# Substitutions in a nanobody designed against a bacterial VOC domain-containing protein

Target, a bacterial VOC domain-containing protein: MPLNRLVIYAGNVVETARFYEKHFGFKATSLPGDRIVELVAQDGGANIMLHQAAKGQRSGQSTVKLVFDVEDVEAFCRQCAENGLEFGAIHNADGYQFANAKDPCQNSISVSSRAFRKE

Starting nanobody, numbered sequentially along the chain: QVQLQESGGGLVQPGGSLRLSCAASGFPMIYYFMSWVRQAPGEGREWVSSISMLTGSTYYADSVKGRFTIARDNVKNTLYLLMDSLKSDDTAVYYCARVKVTPGNNRPDYWGQGTQVTVSS

All structures and binding outcomes described here are computational predictions, and none has been measured.

## 1. S52Y

S52Y, in CDR2, lowers computed binding. The binder's Ser52 makes only light contact with target Glu21 and Ala28, and with tyrosine in its place the complex cannot be modelled with confidence. The site probably has too little room for an aromatic ring. The starting nanobody remains the template, the design on which the next substitution is made.

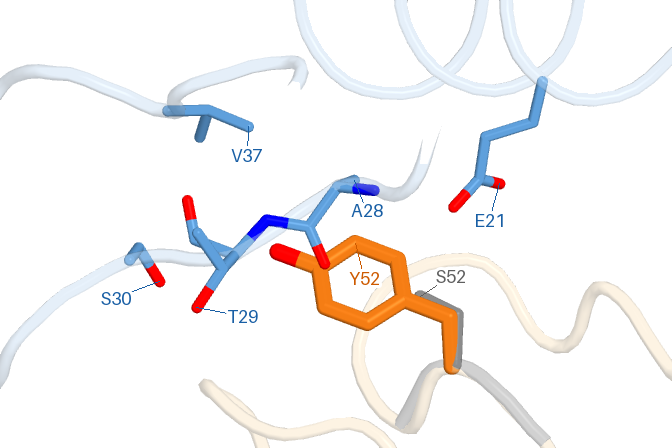
S52Y laid onto the template's pose, with the old side chain in gray, the new one in orange and target Glu21, Ala28, Thr29, Ser30 and Val37 in blue. These views use one predicted model apiece and draw its polar contacts as dashes; the description keeps to bonds found in a majority of the models.

## 2. Y31W

With Y31W, in CDR1, computed binding goes down. Tyr31 lies against the target loop formed by Ser30, Leu31 and Pro32, and its backbone hydrogen-bonds to that of Ser30. The tryptophan design has no reliable pose, which suggests that the larger, fused ring fits this loop poorly. The template is unchanged.

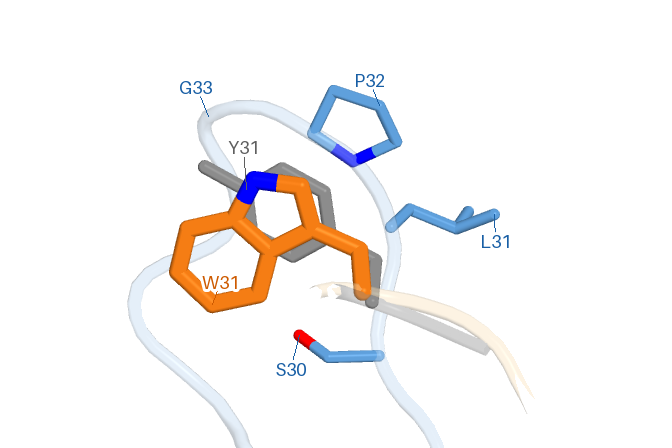
Y31W beside target Ser30, Leu31, Pro32 and Gly33.

## 3. Y31H

Y31H raises computed binding. His31 keeps the tyrosine's backbone hydrogen bond and its contact with the target loop from Ser30 to Pro32. It adds a side-chain hydrogen bond to target Ser30 and a bond from its own backbone to target Thr29. The compact imidazole appears to cover the loop while placing a polar atom within reach of the serine. This design becomes the template.

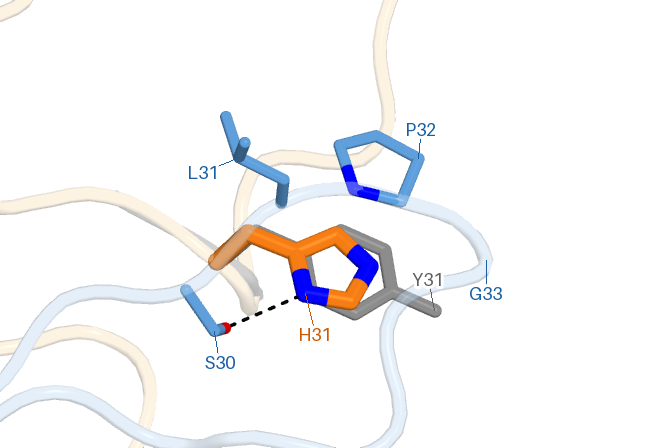
Y31H with the target segment from Ser30 to Gly33.

## 4. H31V

Computed binding falls sharply with H31V. Whereas His31 rests on the target loop and bonds to Thr29 and Ser30, the valine design cannot be placed confidently. Valine has no side-chain hydrogen-bonding group, and its branching next to the backbone may also disturb the main-chain pairing with the loop. His31 is retained.

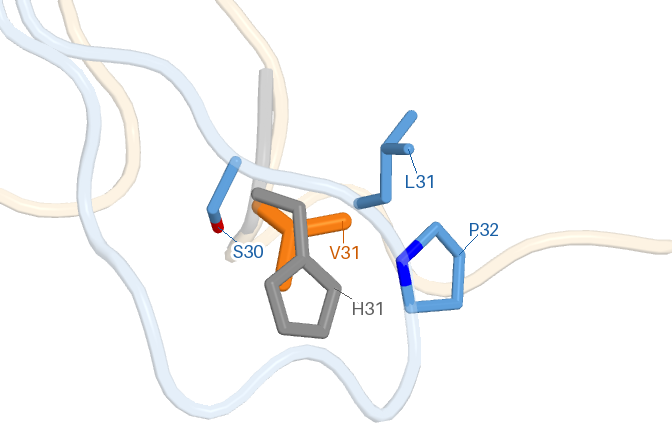
H31V next to target Ser30, Leu31 and Pro32.

## 5. S57L

S57L, in CDR2, produces a large rise in computed binding. Ser57 forms a hydrogen bond with target Glu21, while Leu57 lies across Arg18, Glu21 and Lys22 on the target helix. Although these residues are charged at their tips, their hydrocarbon stems offer a surface that can suit leucine.

Elsewhere in the binder, Ser52 gains a hydrogen bond to target Glu21, Val101 gains contact with target Thr29, and framework Arg72 is no longer close to the like charge of target Arg18. These shifts may share in the gain. The design, now carrying Y31H/S57L, becomes the template.

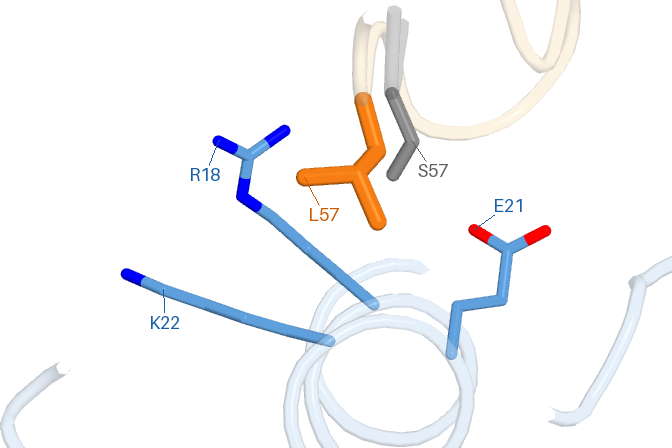
S57L alongside target Arg18, Glu21 and Lys22.

## 6. L54D

L54D, also in CDR2, sends computed binding far down. Leu54 sits against target Val14 and Val37, a hydrophobic patch formed by a helix and a strand. No dependable pose emerges with aspartate, probably because a carboxylate must shed water to occupy this patch and finds no partner among the valines. The template keeps Leu54.

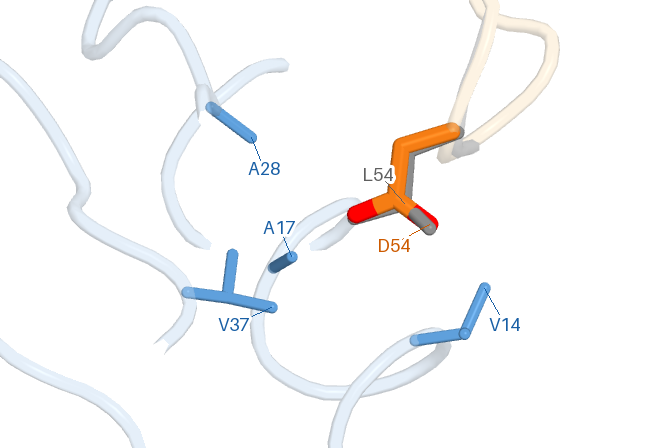
L54D laid onto the template's pose, with target Val14, Ala17, Ala28 and Val37.

## 7. V101D

Computed binding drops steeply with V101D, in CDR3. Val101 nestles against Lys27, Thr29 and Val40 on the target's strands, whereas Asp101 only grazes Thr29 and Val40. The aspartate forms no salt bridge with the lysine, and a new hydrogen bond from binder Asn106 to target Lys27 does not make up the loss. Nonpolar contact seems to be what this position contributes, and Val101 stays.

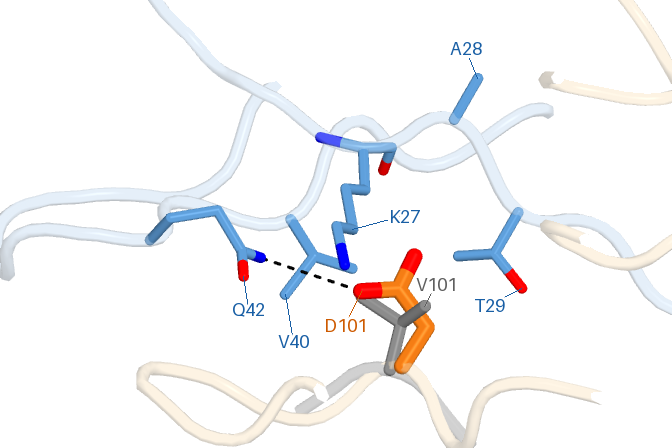
V101D among target Lys27, Ala28, Thr29, Val40 and Gln42.

## 8. G104R

G104R, in CDR3, leaves computed binding about level. In the template, Gly104 makes a main-chain hydrogen bond with the backbone of target Ala41. Arg104 loses that bond and only brushes the target from Ala41 to Gly44, without forming a salt bridge to Asp43. The position appears to tolerate a long side chain without profiting from it, and the substitution is not carried forward.

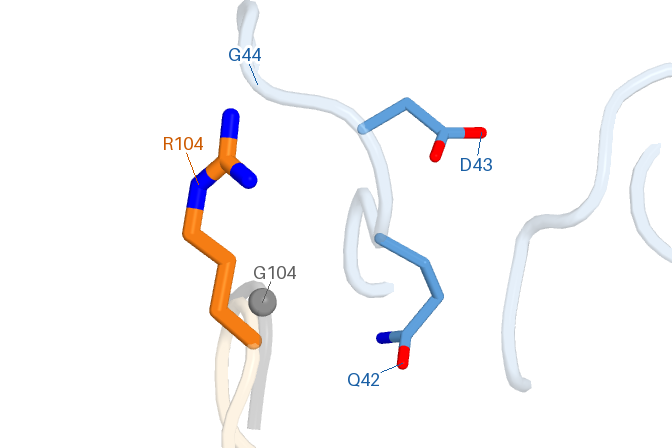
G104R near target Gln42, Asp43 and Gly44.

## 9. L57V

After L57V, computed binding goes down. Val57 still touches target Arg18 and Glu21 but does not reach Lys22, and binder Val101 loses its contact with target Thr29. Because both side chains are hydrophobic, leucine's advantage probably lies in its longer reach along the helix. Leu57 remains in the template.

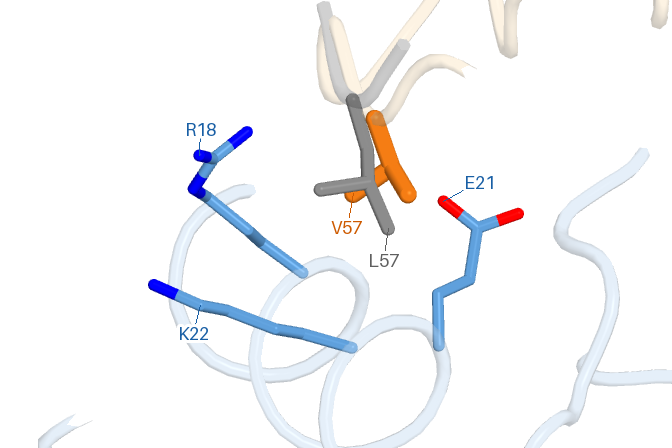
L57V facing target Arg18, Glu21 and Lys22.

## 10. F33H

With F33H, in CDR1, computed binding goes up. Phe33 leans on target Glu21, Lys27 and Ala28. His33 keeps the Lys27 contact and forms a hydrogen bond with Glu21, so a polar ring seems a better neighbour for the carboxylate than a phenyl group.

The backbone bond from binder His31 to target Thr29, absent from the template's model, reappears, while binder Val101 loses contact with that threonine. This design, carrying Y31H/F33H/S57L, becomes the template.

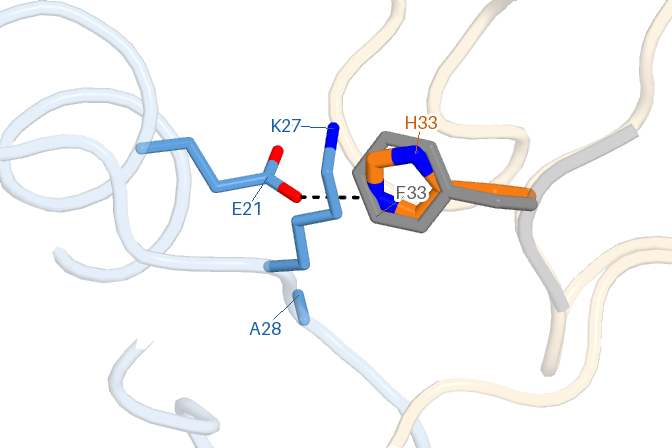
F33H with target Glu21, Lys27 and Ala28.

## 11. L54N

L54N causes a large fall in computed binding. The leucine's contact with target Val14 and Val37 gives way to a complex that cannot be modelled reliably. Asparagine is neutral and close to leucine in size, so charge alone is unlikely to explain the earlier aspartate result. Both designs point to a need for a nonpolar side chain, and Leu54 is kept.

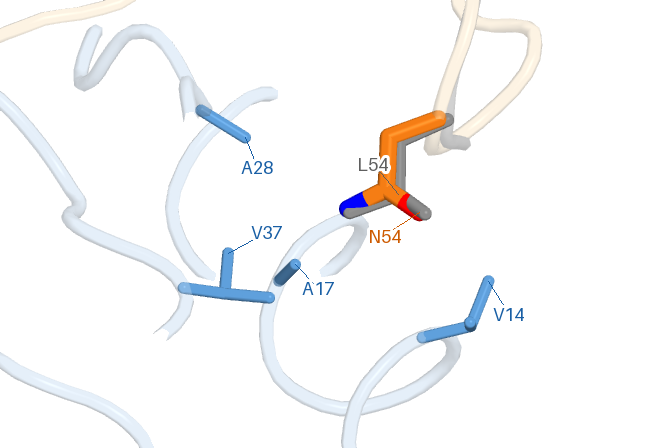
L54N laid onto the template's pose, beside target Val14, Ala17, Ala28 and Val37.

## 12. H31Q

Computed binding declines with H31Q. Gln31 preserves the backbone bonds to target Thr29 and Ser30 and still touches Leu31 and Pro32. However, its side chain bonds to the backbone of target Leu31, and both the packing and the side-chain bond with Ser30 are lost. A flexible amide apparently does not reproduce the way the imidazole engages that serine. The template is unchanged.

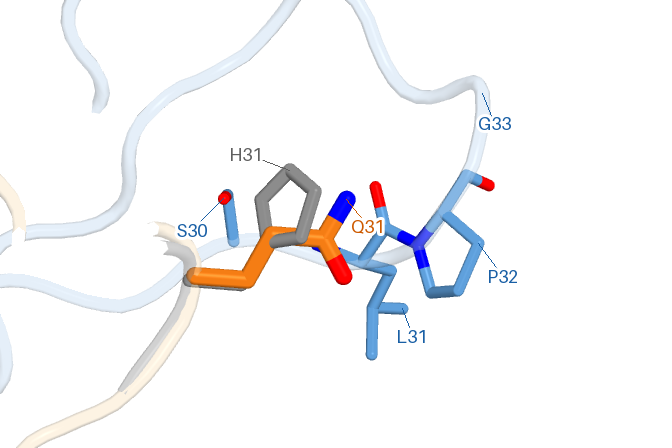
H31Q against target Ser30, Leu31, Pro32 and Gly33.

## 13. H33V

H33V brings computed binding down. His33 bonds to target Glu21 and rests against Lys27, while Val33 does neither and has only a faint contact with target Ala28. Valine is probably too short to reach the lysine, and it offers no donor to the glutamate. His33 stays.

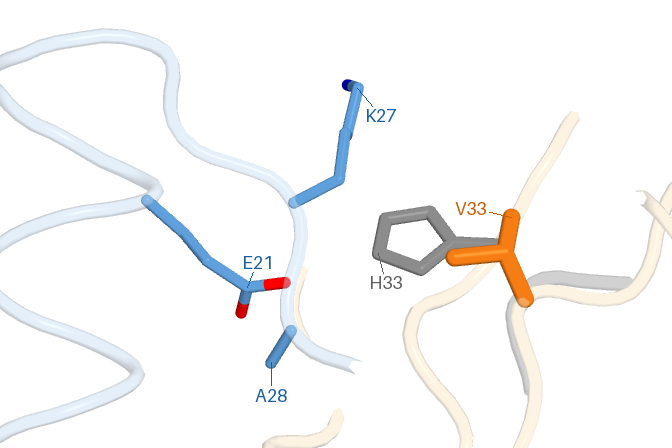
H33V near target Glu21, Lys27 and Ala28.

## 14. T55L

With T55L, in CDR2, computed binding goes down sharply. Thr55 fits against target Ala17 and Arg18, bonding to Arg18 through its backbone and to Glu21 through its hydroxyl. The leucine design yields no trustworthy pose. Loss of the hydroxyl and crowding against the helix are both plausible causes, and this substitution does not separate them. The template retains Thr55.

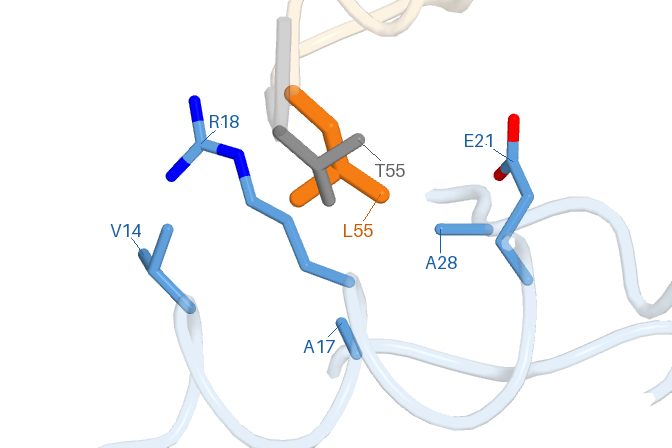
T55L among target Val14, Ala17, Arg18, Glu21 and Ala28.

## 15. H31D

H31D reduces computed binding. Asp31 reproduces the histidine's hydrogen bonds to target Thr29 and Ser30 and stays in contact with Ser30, but it no longer lies against Leu31 or Pro32. Hydrogen bonding alone therefore seems insufficient to match histidine, although the added negative charge may also carry a cost. The substitution is not kept.

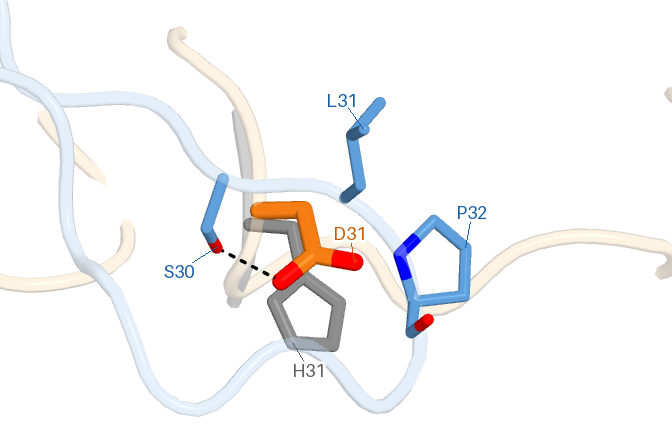
H31D beside target Ser30, Leu31 and Pro32.

## 16. H31Y

Computed binding goes down when H31Y restores the starting residue. Tyr31 covers the target loop from Ser30 to Pro32 and keeps the main-chain pairing with Ser30, but it lacks the side-chain bond to Ser30 and the backbone bond to Thr29. The preference seen in design 3 thus holds with His33 and Leu57 present, and the template keeps His31.

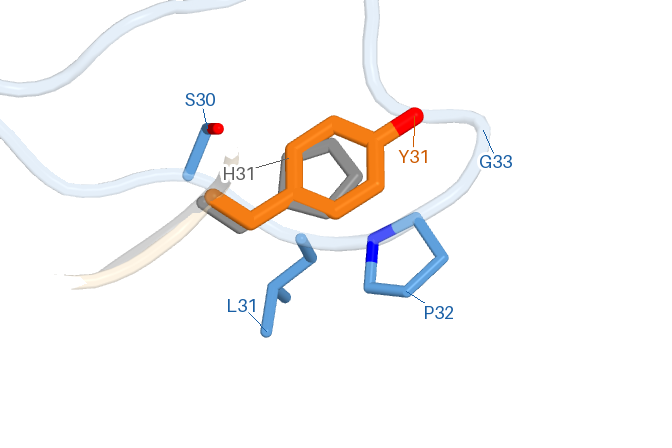
H31Y with target Ser30, Leu31, Pro32 and Gly33.

## The best design and what the predictions favor

The best overall is design 10, which carries Y31H/F33H/S57L. Its interface is modelled with confidence, and its computed binding is far above that of the starting nanobody.

Final sequence: QVQLQESGGGLVQPGGSLRLSCAASGFPMIHYHMSWVRQAPGEGREWVSSISMLTGLTYYADSVKGRFTIARDNVKNTLYLLMDSLKSDDTAVYYCARVKVTPGNNRPDYWGQGTQVTVSS

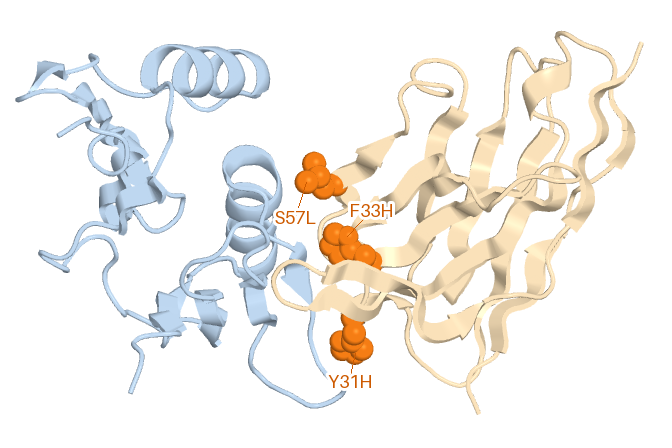
The whole final complex, with the target in pale blue, the binder in pale orange and the side chains changed by Y31H/F33H/S57L as orange spheres.

Along the target helix, the predictions favor hydrophobic contact combined with hydrogen bonds to Glu21. Binder position 54 needs a nonpolar side chain such as leucine against target Val14 and Val37. At position 57, leucine, which reaches target Lys22, does better than serine or valine. The binder's His33, Ser52 and Thr55 supply the bonds to target Glu21, with a polar ring favored at 33 and small hydroxyl-bearing side chains at 52 and 55.

At the target loop from Ser30 to Pro32, the predictions favor histidine at binder position 31, the only residue tried that both covers the loop and bonds to Ser30 through its side chain. On the target's strands, they favor the binder's nonpolar Val101 against Lys27 and Val40. Binder Pro103 also touches target Val40, and binder Asn106 touches target Lys27 and bonds to Gln42, although neither position is varied here.

The predictions argue against polar or charged residues at binder position 54, aspartate at 101, bulky replacements at 52 and 55, and valine at 31, 33 or 57. Rings larger than histidine also do worse at 31. A nearby opposite charge on the target is not enough to justify a charged substitution, since neither Asp101 nor Arg104 in the binder forms a salt bridge or raises computed binding.